The target was an OmpR/PhoB-type domain-containing protein from bacteria, possibly a single domain of it: MSLSRKQYDLIRILALHPSKVISHQQLLQEVWGQGYVQETQYLCVYVRQLRQKLEKDPASPRHLLTEPGVGYRLQSR

The starting design was a nanobody (VHH) of 114 residues: DVQLQESGGGLVQAGGSLRLSCAASGSILSMLLVGWWRQAPGKEREFVARIIDGTSTYLADSVKGRFTISIDSAENTLALQMNRLKPEDTAVYYCFALNTGFYWGQGTQVTVSS

Computed backbone of the complex, before any changes:
Amino acid sequence: MSLSRKQYDLIRILALHPSKVISHQQLLQEVWGQGYVQETQYLCVYVRQLRQKLEKDPASPRHLLTEPGVGYRLQSR
Amino acid sequence: DVQLQESGGGLVQAGGSLRLSCAASGSILSMLLVGWWRQAPGKEREFVARIIDGTSTYLADSVKGRFTISIDSAENTLALQMNRLKPEDTAVYYCFALNTGFYWGQGTQVTVSS
């Protein structure tokens, strides 16, 4: 199973800063560019897709975590 | 599925050194991220060091200057060189890889006595 370019870019940004919360705005800016910084529902779809590909149980993610109202991070649970 | 197996843990006096190794069933250089986390009793698993795309290294502030992370491509192993060890480095150390999923080794115990 391979990641799409955007999926790869997204997980790579999180992996660059392990355990650190990366904001919705930063993720959108880094992966899609400045014009997308308000498209948080778009980000949510990609995070769901990544969980489906990478997590053993996507409904109960252990690594690709949401920080409500803030962003996402790559962590161990 | 990627299989990871750590080795090199043990008991060492404070100020001493240990070198951990992690063998992988897949090419370590092809993985997006390989790294080390550790877990002390009663604490959450904590980031120690990682390498992204085989080249971009990063270490947690608590270990910078003391630990070095590297890949031996010929042996297909990930290494963590731990120098000037302190009692607070005592933990189970886990090898971690991100590739087609999230993969963990079973852990190797490092105990640093004063």
């Amino acid at each position: 199973m391979s990641l799409s370019r955007k999926q790869y870019d997204l997980i790579r940004i999180l992996a660059l800063h392990p355990s650190k919360v990366i904001s919705h705005q930063q993720l959108l800016q880094e992966v899609w560019g400045q014009g997308y910084v308000q498209e948080t529902q778009y980000l949510c779809v990609y995070v769901r897709q990544l969980r489906q590909k990478l997590e053993k149980d996507p409904a109960s993610p252990r690594h690709l975590l949401t920080e409500p109202g803030v962003g996402y991070r790559l962590q161990s649970r | 599925d990627v299989q990871l197996q750590e080795s090199g843990g043990g008991l060492v006096q404070a100020g001493g050194s240990l070198r951990l190794s992690c063998a992988a069933s897949g090419s370590i250089l092809s993985m997006l991220l390989v790294g080390w986390w550790r877990q002390a009793p009663g604490k959450e698993r904590e980031f120690v060091a990682r390498i992204i795309d085989g080249t971009s290294t990063y270490l947690a502030d608590s270990v910078k200057g003391r630990f070095t992370i590297s890949i031996d491509s010929a042996e297909n192993t990930l290494a963590l060189q731990m120098n000037r060890l302190k009692p607070e480095d005592t933990a189970v150390y886990y090898c971690f890889a991100l590739n087609t999923g999230f993969y963990w080794g079973q852990g190797t115990q490092v105990t640093v006595s004063s």

Numbering runs sequentially along each chain, rather than by an antibody scheme. On the target, the site took in a helix bearing Tyr8, Ile11, Arg12, Ala15 and Leu16, a second helical stretch with Lys53 and Leu54, the strand residue Leu74, and loop residues including Met1, Pro18, Glu55, His63 and Ser76. The nanobody met it with framework residues and all three binding loops, CDR1, CDR2 and CDR3. All structures and binding outcomes described here came from computational prediction, not from measurement.

## Step 1: Phe102 to Ile

The binder's Phe102, in CDR3, lay against target Leu54, Glu55, His63 and Leu74. With Ile there, the variant ranked far worse than the starting design, which was kept. No reliable binding pose emerged. Ile is also hydrophobic, so the loss suggested that this patch needed the reach or flat face of the ring.

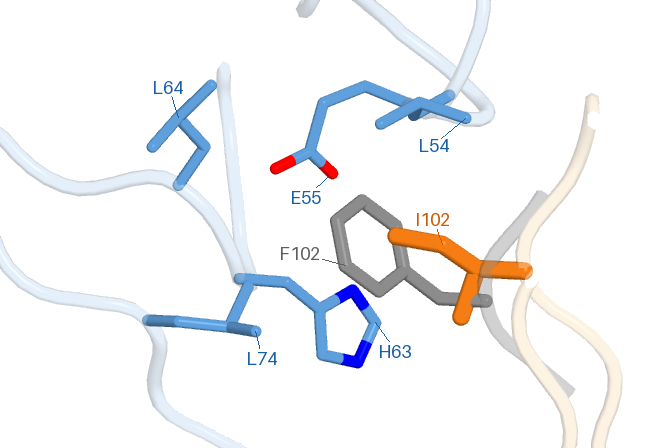
Phe102 to Ile near target Leu54, Glu55, His63 and Leu74, with the old side chain gray, the new one orange and target residues blue. In every panel, a dashed line is a polar contact in that particular model; the text counts only contacts that most of the models share.

## Step 2: Thr100 to Glu

Thr100 of CDR3 only brushed target Met1, Lys53 and Leu54. Changing it to Glu was expected to reduce affinity, and the substitution was dropped. The variant's placement was uncertain. Although Lys53 offered an opposite charge, a longer, charged side chain may have fitted poorly beside the nonpolar Met1 and Leu54.

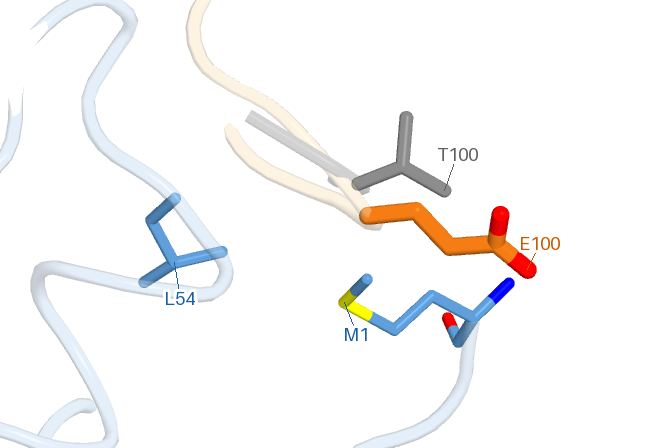
Thr100 to Glu, overlaid on the earlier pose, with target Met1 and Leu54.

## Step 3: Asn99 to Ile

The neighbouring Asn99 made only glancing contact with target Leu54. The Ile variant underperformed badly in silico and was set aside. It had no dependable pose, and so light a contact did not explain the loss. Asn may have helped to shape CDR3.

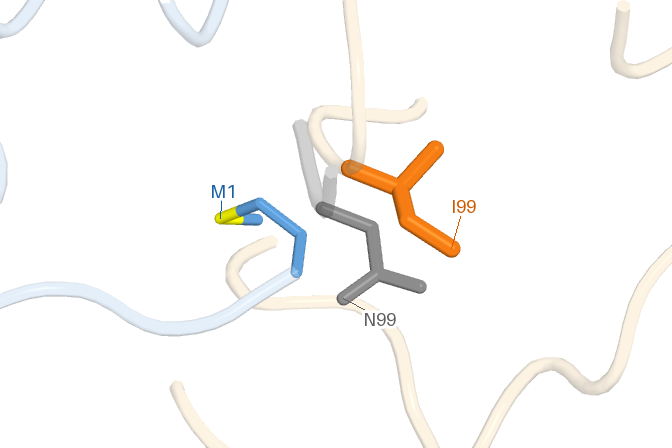
Asn99 to Ile, shown with target Met1.

## Step 4: Leu32 to Val, Tyr58 to Arg, Phe102 to Leu

Leu32 of CDR1 rested on target Tyr8, Ile11 and Arg12, Tyr58 of CDR2 grazed target Pro18, and Phe102 covered the target's Leu54 patch. Together the substitutions ranked far worse, so none was retained. The complex could not be modelled with confidence. Removing the ring at 102 echoed step 1, but the blame could not be divided.

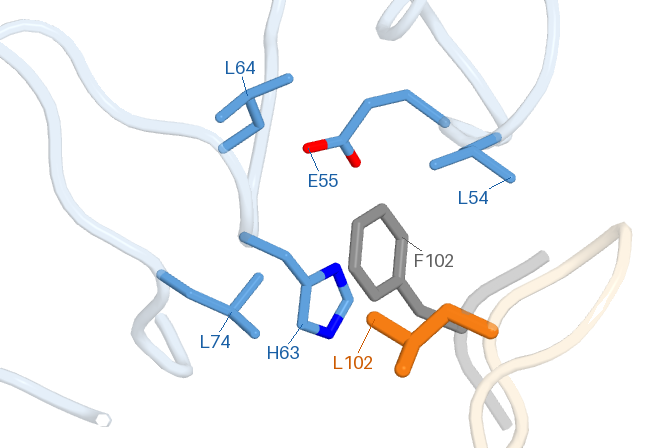
Phe102 to Leu, overlaid on the earlier pose, with target Leu54, Glu55, His63 and Leu74.

## Step 5: Ser56 to Tyr

Ser56, in CDR2, just reached target Leu16. Tyr gave what was expected to be a much weaker binder, and Ser stayed. No trustworthy pose was found. A bulky ring may have crowded the loop where it approached the target helix.

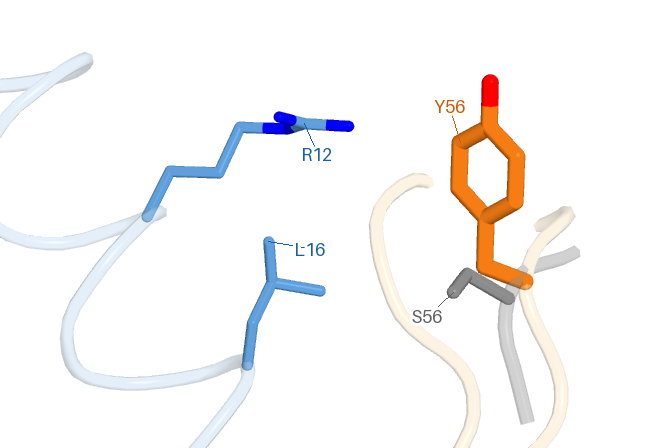
Ser56 to Tyr beside target Arg12 and Leu16.

## Step 6: Leu33 to Trp, Phe96 to Arg, Phe102 to Leu

Leu33 of CDR1 sat on target Ala15, while Phe96 and Phe102 of CDR3 both touched target His63. This combination ranked far below the starting design and was discarded. Its binding mode was unresolved. Added bulk over Ala15, a new charge and the loss of two rings near His63 were all possible causes.

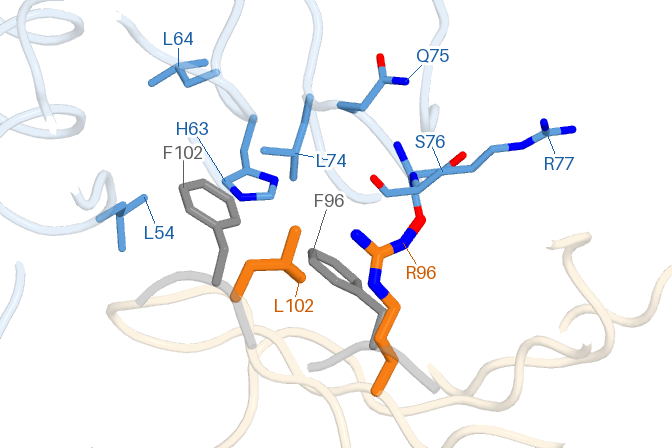
Phe102 to Leu and Phe96 to Arg, with target residues including Leu54, His63, Leu74 and Ser76.

## Step 7: Ile52 to Arg

Ile52 of CDR2 leaned on target Arg12, Ala15 and Leu16. Arg was expected to reduce affinity sharply and was not adopted. The prediction settled on no firm pose. A positive charge next to Arg12, in place of nonpolar contact with the helix, was probably unfavorable.

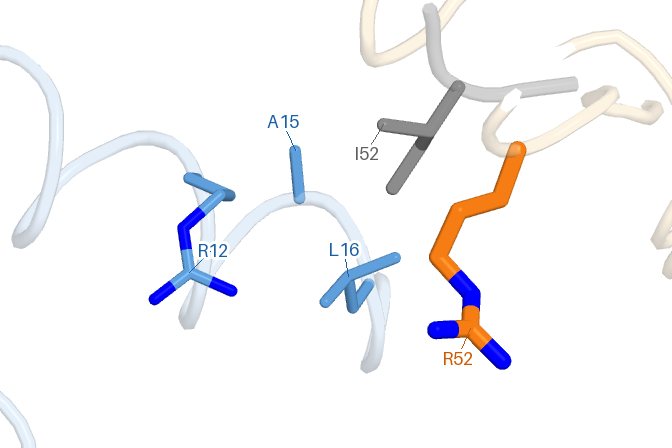
Ile52 to Arg against target Arg12, Ala15 and Leu16.

## Step 8: Ser56 to Lys

Ser56, with its faint contact to target Leu16, was next replaced by Lys. The variant strongly underperformed in silico, leaving the starting design in place. Its pose was unreliable. Lys and Tyr differ chemically but are both much larger than Ser, which pointed to size, although repulsion from target Arg12 could have contributed here.

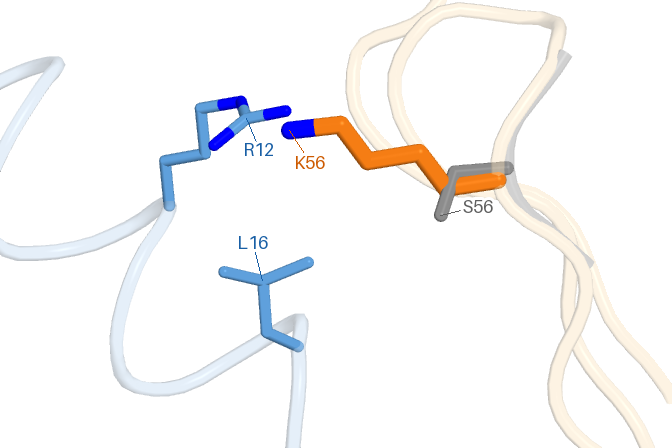
Ser56 to Lys, overlaid on the earlier pose, with target Arg12 and Leu16.

## Step 9: Gly101 to Trp

Gly101 of CDR3 scarcely met target Leu54. Trp at this position ranked far worse and was rejected. No convincing complex was predicted. Gly needs little room and permits backbone angles that other residues resist, and either property may have mattered directly beside Phe102.

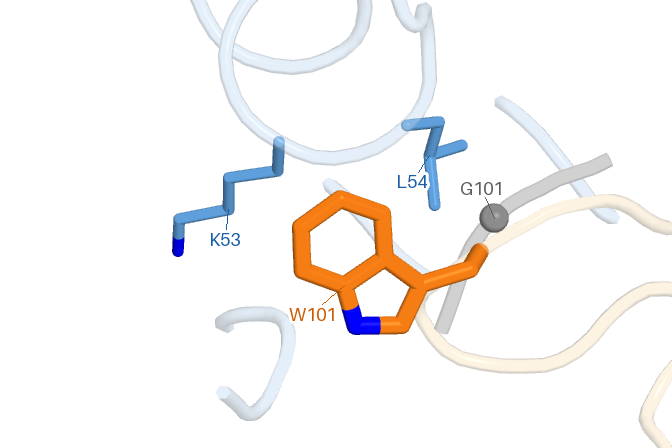
Gly101 to Trp, overlaid on the earlier pose, with target Lys53 and Leu54.

## Step 10: Leu32 to Ala, Leu33 to Gly, Gly101 to Gln

The two CDR1 leucines covered target Tyr8, Ile11, Arg12 and Ala15, and Gly101 lay at the edge of target Leu54. The variant was expected to be a far weaker binder and went no further. Its position on the target was uncertain. Trimming both leucines plausibly removed useful hydrophobic surface, though Gln101 could also have been responsible.

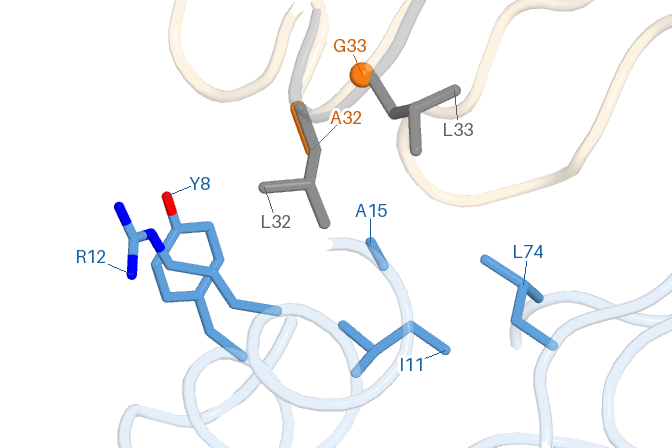
Leu32 to Ala and Leu33 to Gly, overlaid on the earlier pose, with target Tyr8, Ile11, Arg12 and Ala15.

## Step 11: Leu33 to Met

This time Leu33, the partner of target Ala15, was changed alone. Met ranked far worse, and the starting design remained the best design so far. No secure pose was obtained. The contacts did not explain such a large effect from a mild substitution, although the branched shape of Leu may have fitted better than flexible Met.

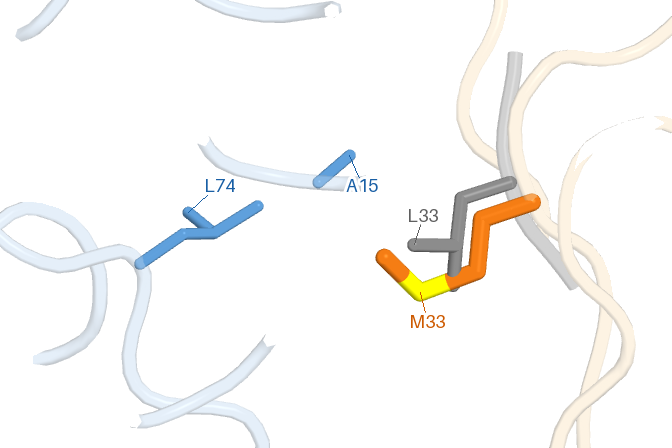
Leu33 to Met near target Ala15 and Leu74.

## Step 12: Ile52 to Leu

Ile52, lying on target Arg12, Ala15 and Leu16, was exchanged for its isomer Leu. This variant outperformed the starting design in silico and became the best design so far.

Leu52 kept the contacts with Arg12 and Leu16 but gave up Ala15, and the binder's Tyr58 gained a contact with target His17. Moving the branch point outward probably let CDR2 settle differently on the helix. Unlike Arg in step 7, Leu kept the position nonpolar.

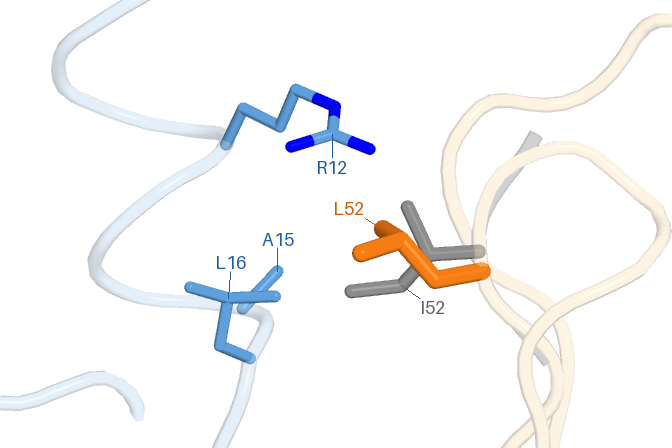
Ile52 to Leu against target Arg12, Ala15 and Leu16.

## Step 13: Ser56 to Asn

In the Leu52 design, Ser56 had no lasting contact with the target. With Asn it ranked about the same, so Ser was retained. Asn56 touched target Leu16 only lightly. Taken with the Tyr and Lys variants, this suggested room for a small polar residue, with little to gain.

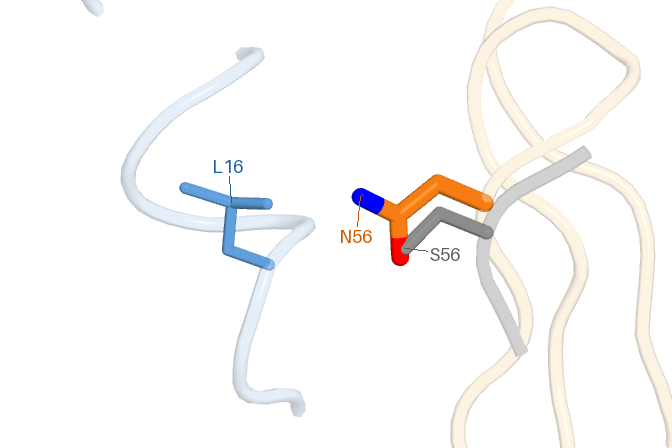
Ser56 to Asn beside target Leu16.

## Step 14: Thr100 to Ser, Gly101 to Pro, Phe102 to Met

Within CDR3, Thr100 now rested on target Met1, Gly101 skimmed target Leu54, and Phe102 contacted target Leu54, Glu55, His63, Leu64 and Leu74. Replacing all three was expected to reduce affinity greatly, and the Leu52 design stood. The pose was poorly defined. Pro may have constrained the loop and Met lacked the ring, but no individual effect was isolated.

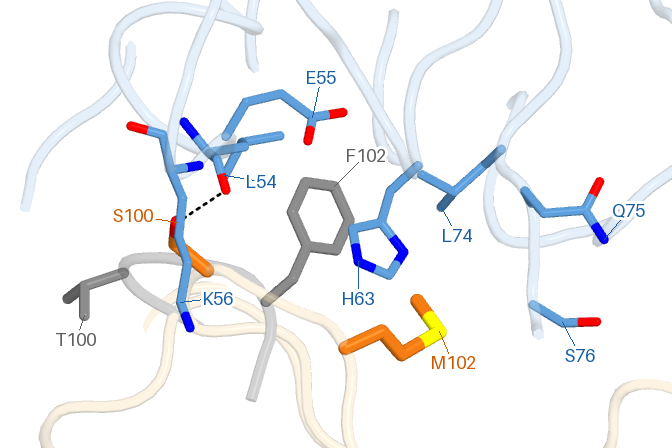
Phe102 to Met and Thr100 to Ser, with target residues including Leu54, Glu55, His63 and Leu74.

## Step 15: Arg50 to Gln, Tyr58 to Phe, Phe102 to Lys

Arg50 of CDR2 hydrogen-bonded to the backbone of target Ala15 and Leu16 and lay against Leu16 and Pro18. Tyr58 touched target His17 and Pro18, and Phe102 occupied its usual patch. The variant underperformed by a wide margin in silico and was abandoned. No credible pose remained. The shorter Gln might not have reached the backbone, and Lys brought charge to a largely nonpolar patch.

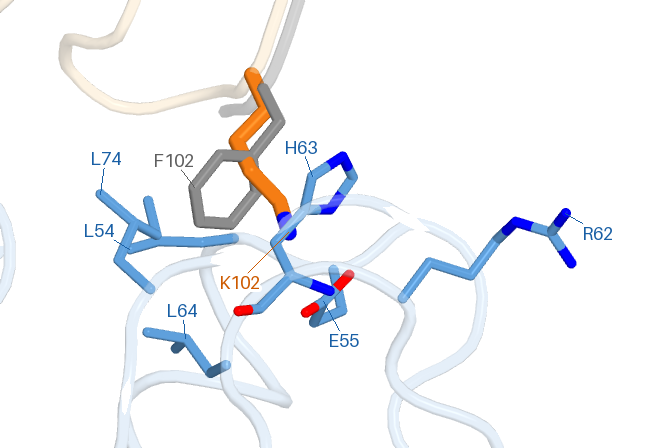
Phe102 to Lys, overlaid on the earlier pose, with target Leu54, Glu55, His63 and Leu74.

## Step 16: Leu32 to Phe, Tyr58 to Gly, Thr100 to Ser

In the best design so far, Leu32 contacted only target Tyr8, Tyr58 lay on target His17 and Pro18, and Thr100 met target Met1. The new variant was expected to be a stronger binder, and all three substitutions were carried forward.

Phe32 spread across target Met1, Tyr8, Ile11, Arg12 and Ala15. Gly58 made no persistent contact, and Ser100 just brushed target Lys53 and Leu54. The binder's Arg50 lost its hydrogen bond to Ala15, and its Asp53 lost a salt bridge with target Arg12. Broader coverage of the helix by the ring may have outweighed these losses, but none of the substitutions was tested alone.

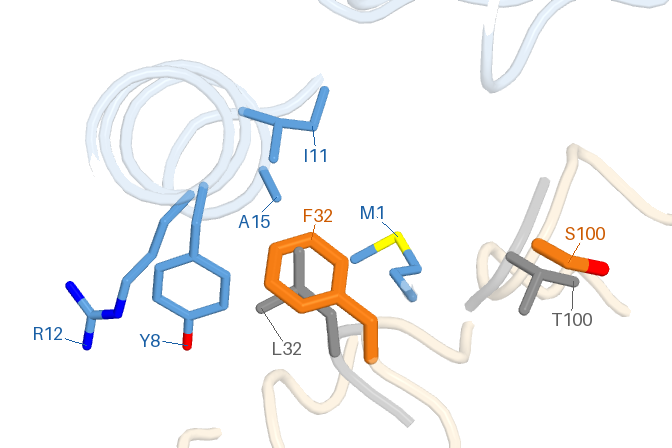
Leu32 to Phe and Thr100 to Ser, with target Met1, Tyr8, Ile11, Arg12 and Ala15.

## Step 17: Phe32 to Lys, Leu52 to Ile, Gly58 to Tyr

Phe32 spanned the target helix and Met1, Leu52 touched target Arg12 and Leu16, and Gly58 stood clear. The variant ranked far worse than the step 16 design, which was kept. It could not be placed reliably. Ile52 and Tyr58 had both been compatible with the starting pose, making Lys32 near Arg12 the likeliest cause, though an unproven one.

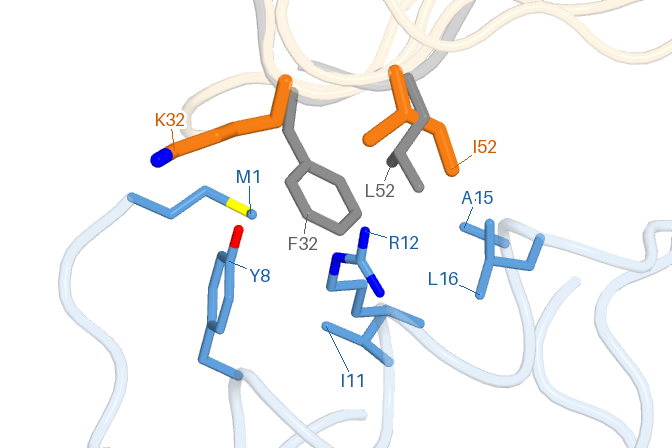
Phe32 to Lys and Leu52 to Ile, overlaid on the earlier pose, with target Tyr8, Ile11, Arg12, Ala15 and Leu16.

## Step 18: Ser100 to Leu

Ser100 lay just within reach of target Lys53 and Leu54. Leu was expected to make a much weaker binder and was not taken up. Leu100 did pack against target Met1, so a new hydrophobic contact was not enough. As with Glu in step 2, a larger side chain may have disturbed the fit of CDR3.

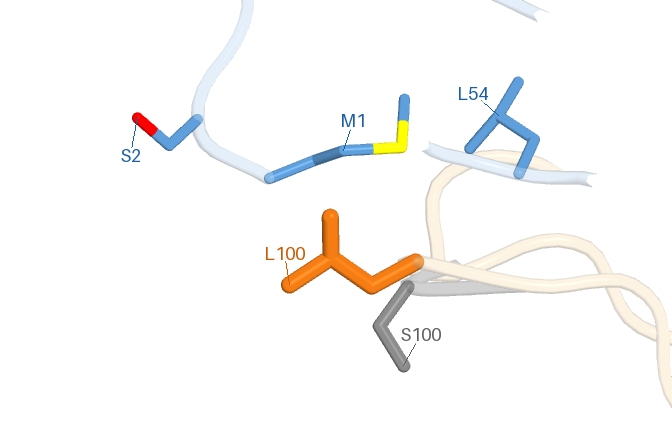
Ser100 to Leu near target Met1, Ser2 and Leu54.

## The resulting design

The best design overall came from step 16: DVQLQESGGGLVQAGGSLRLSCAASGSILSMFLVGWWRQAPGKEREFVARILDGTSTGLADSVKGRFTISIDSAENTLALQMNRLKPEDTAVYYCFALNSGFYWGQGTQVTVSS

It carried Leu32 to Phe, Ile52 to Leu, Tyr58 to Gly and Thr100 to Ser. It ranked far better than the start, and its interface was predicted with confidence.

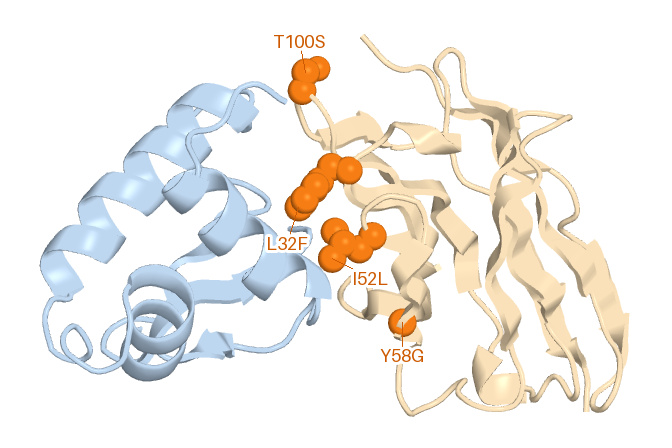
The final complex, with the target pale blue, the binder pale orange and side chains that differ from the start as orange spheres.

## What this target wanted

Against the target helix from Tyr8 to Leu16, the predictions favored nonpolar side chains of particular shapes: Leu at binder positions 33 and 52 and, as part of a combined change, Phe at 32. Over target Leu54, Glu55, His63 and Leu74 they favored Phe102, with the binder's Leu98 alongside on target Ile11 and Leu54.

Other contacts persisted without being tested singly. The binder's Arg50 hydrogen-bonded to the target's Leu16 backbone, Asp53 to Tyr8, and Trp104 to His63. Framework Trp37 and Phe47 covered target Pro18, while framework Arg45 made a backbone hydrogen bond with target Gln75.

At the margins, the predictions favored small residues: Ser or Asn at binder position 56, Asn at 99, Ser or Thr at 100 and Gly at 101. The ring at 58 appeared dispensable in the final combination. The changes to avoid were removing the ring at 102, placing positive charge near target Arg12, and adding bulk at 56, 100 or 101, where a light contact did not mean there was space to fill.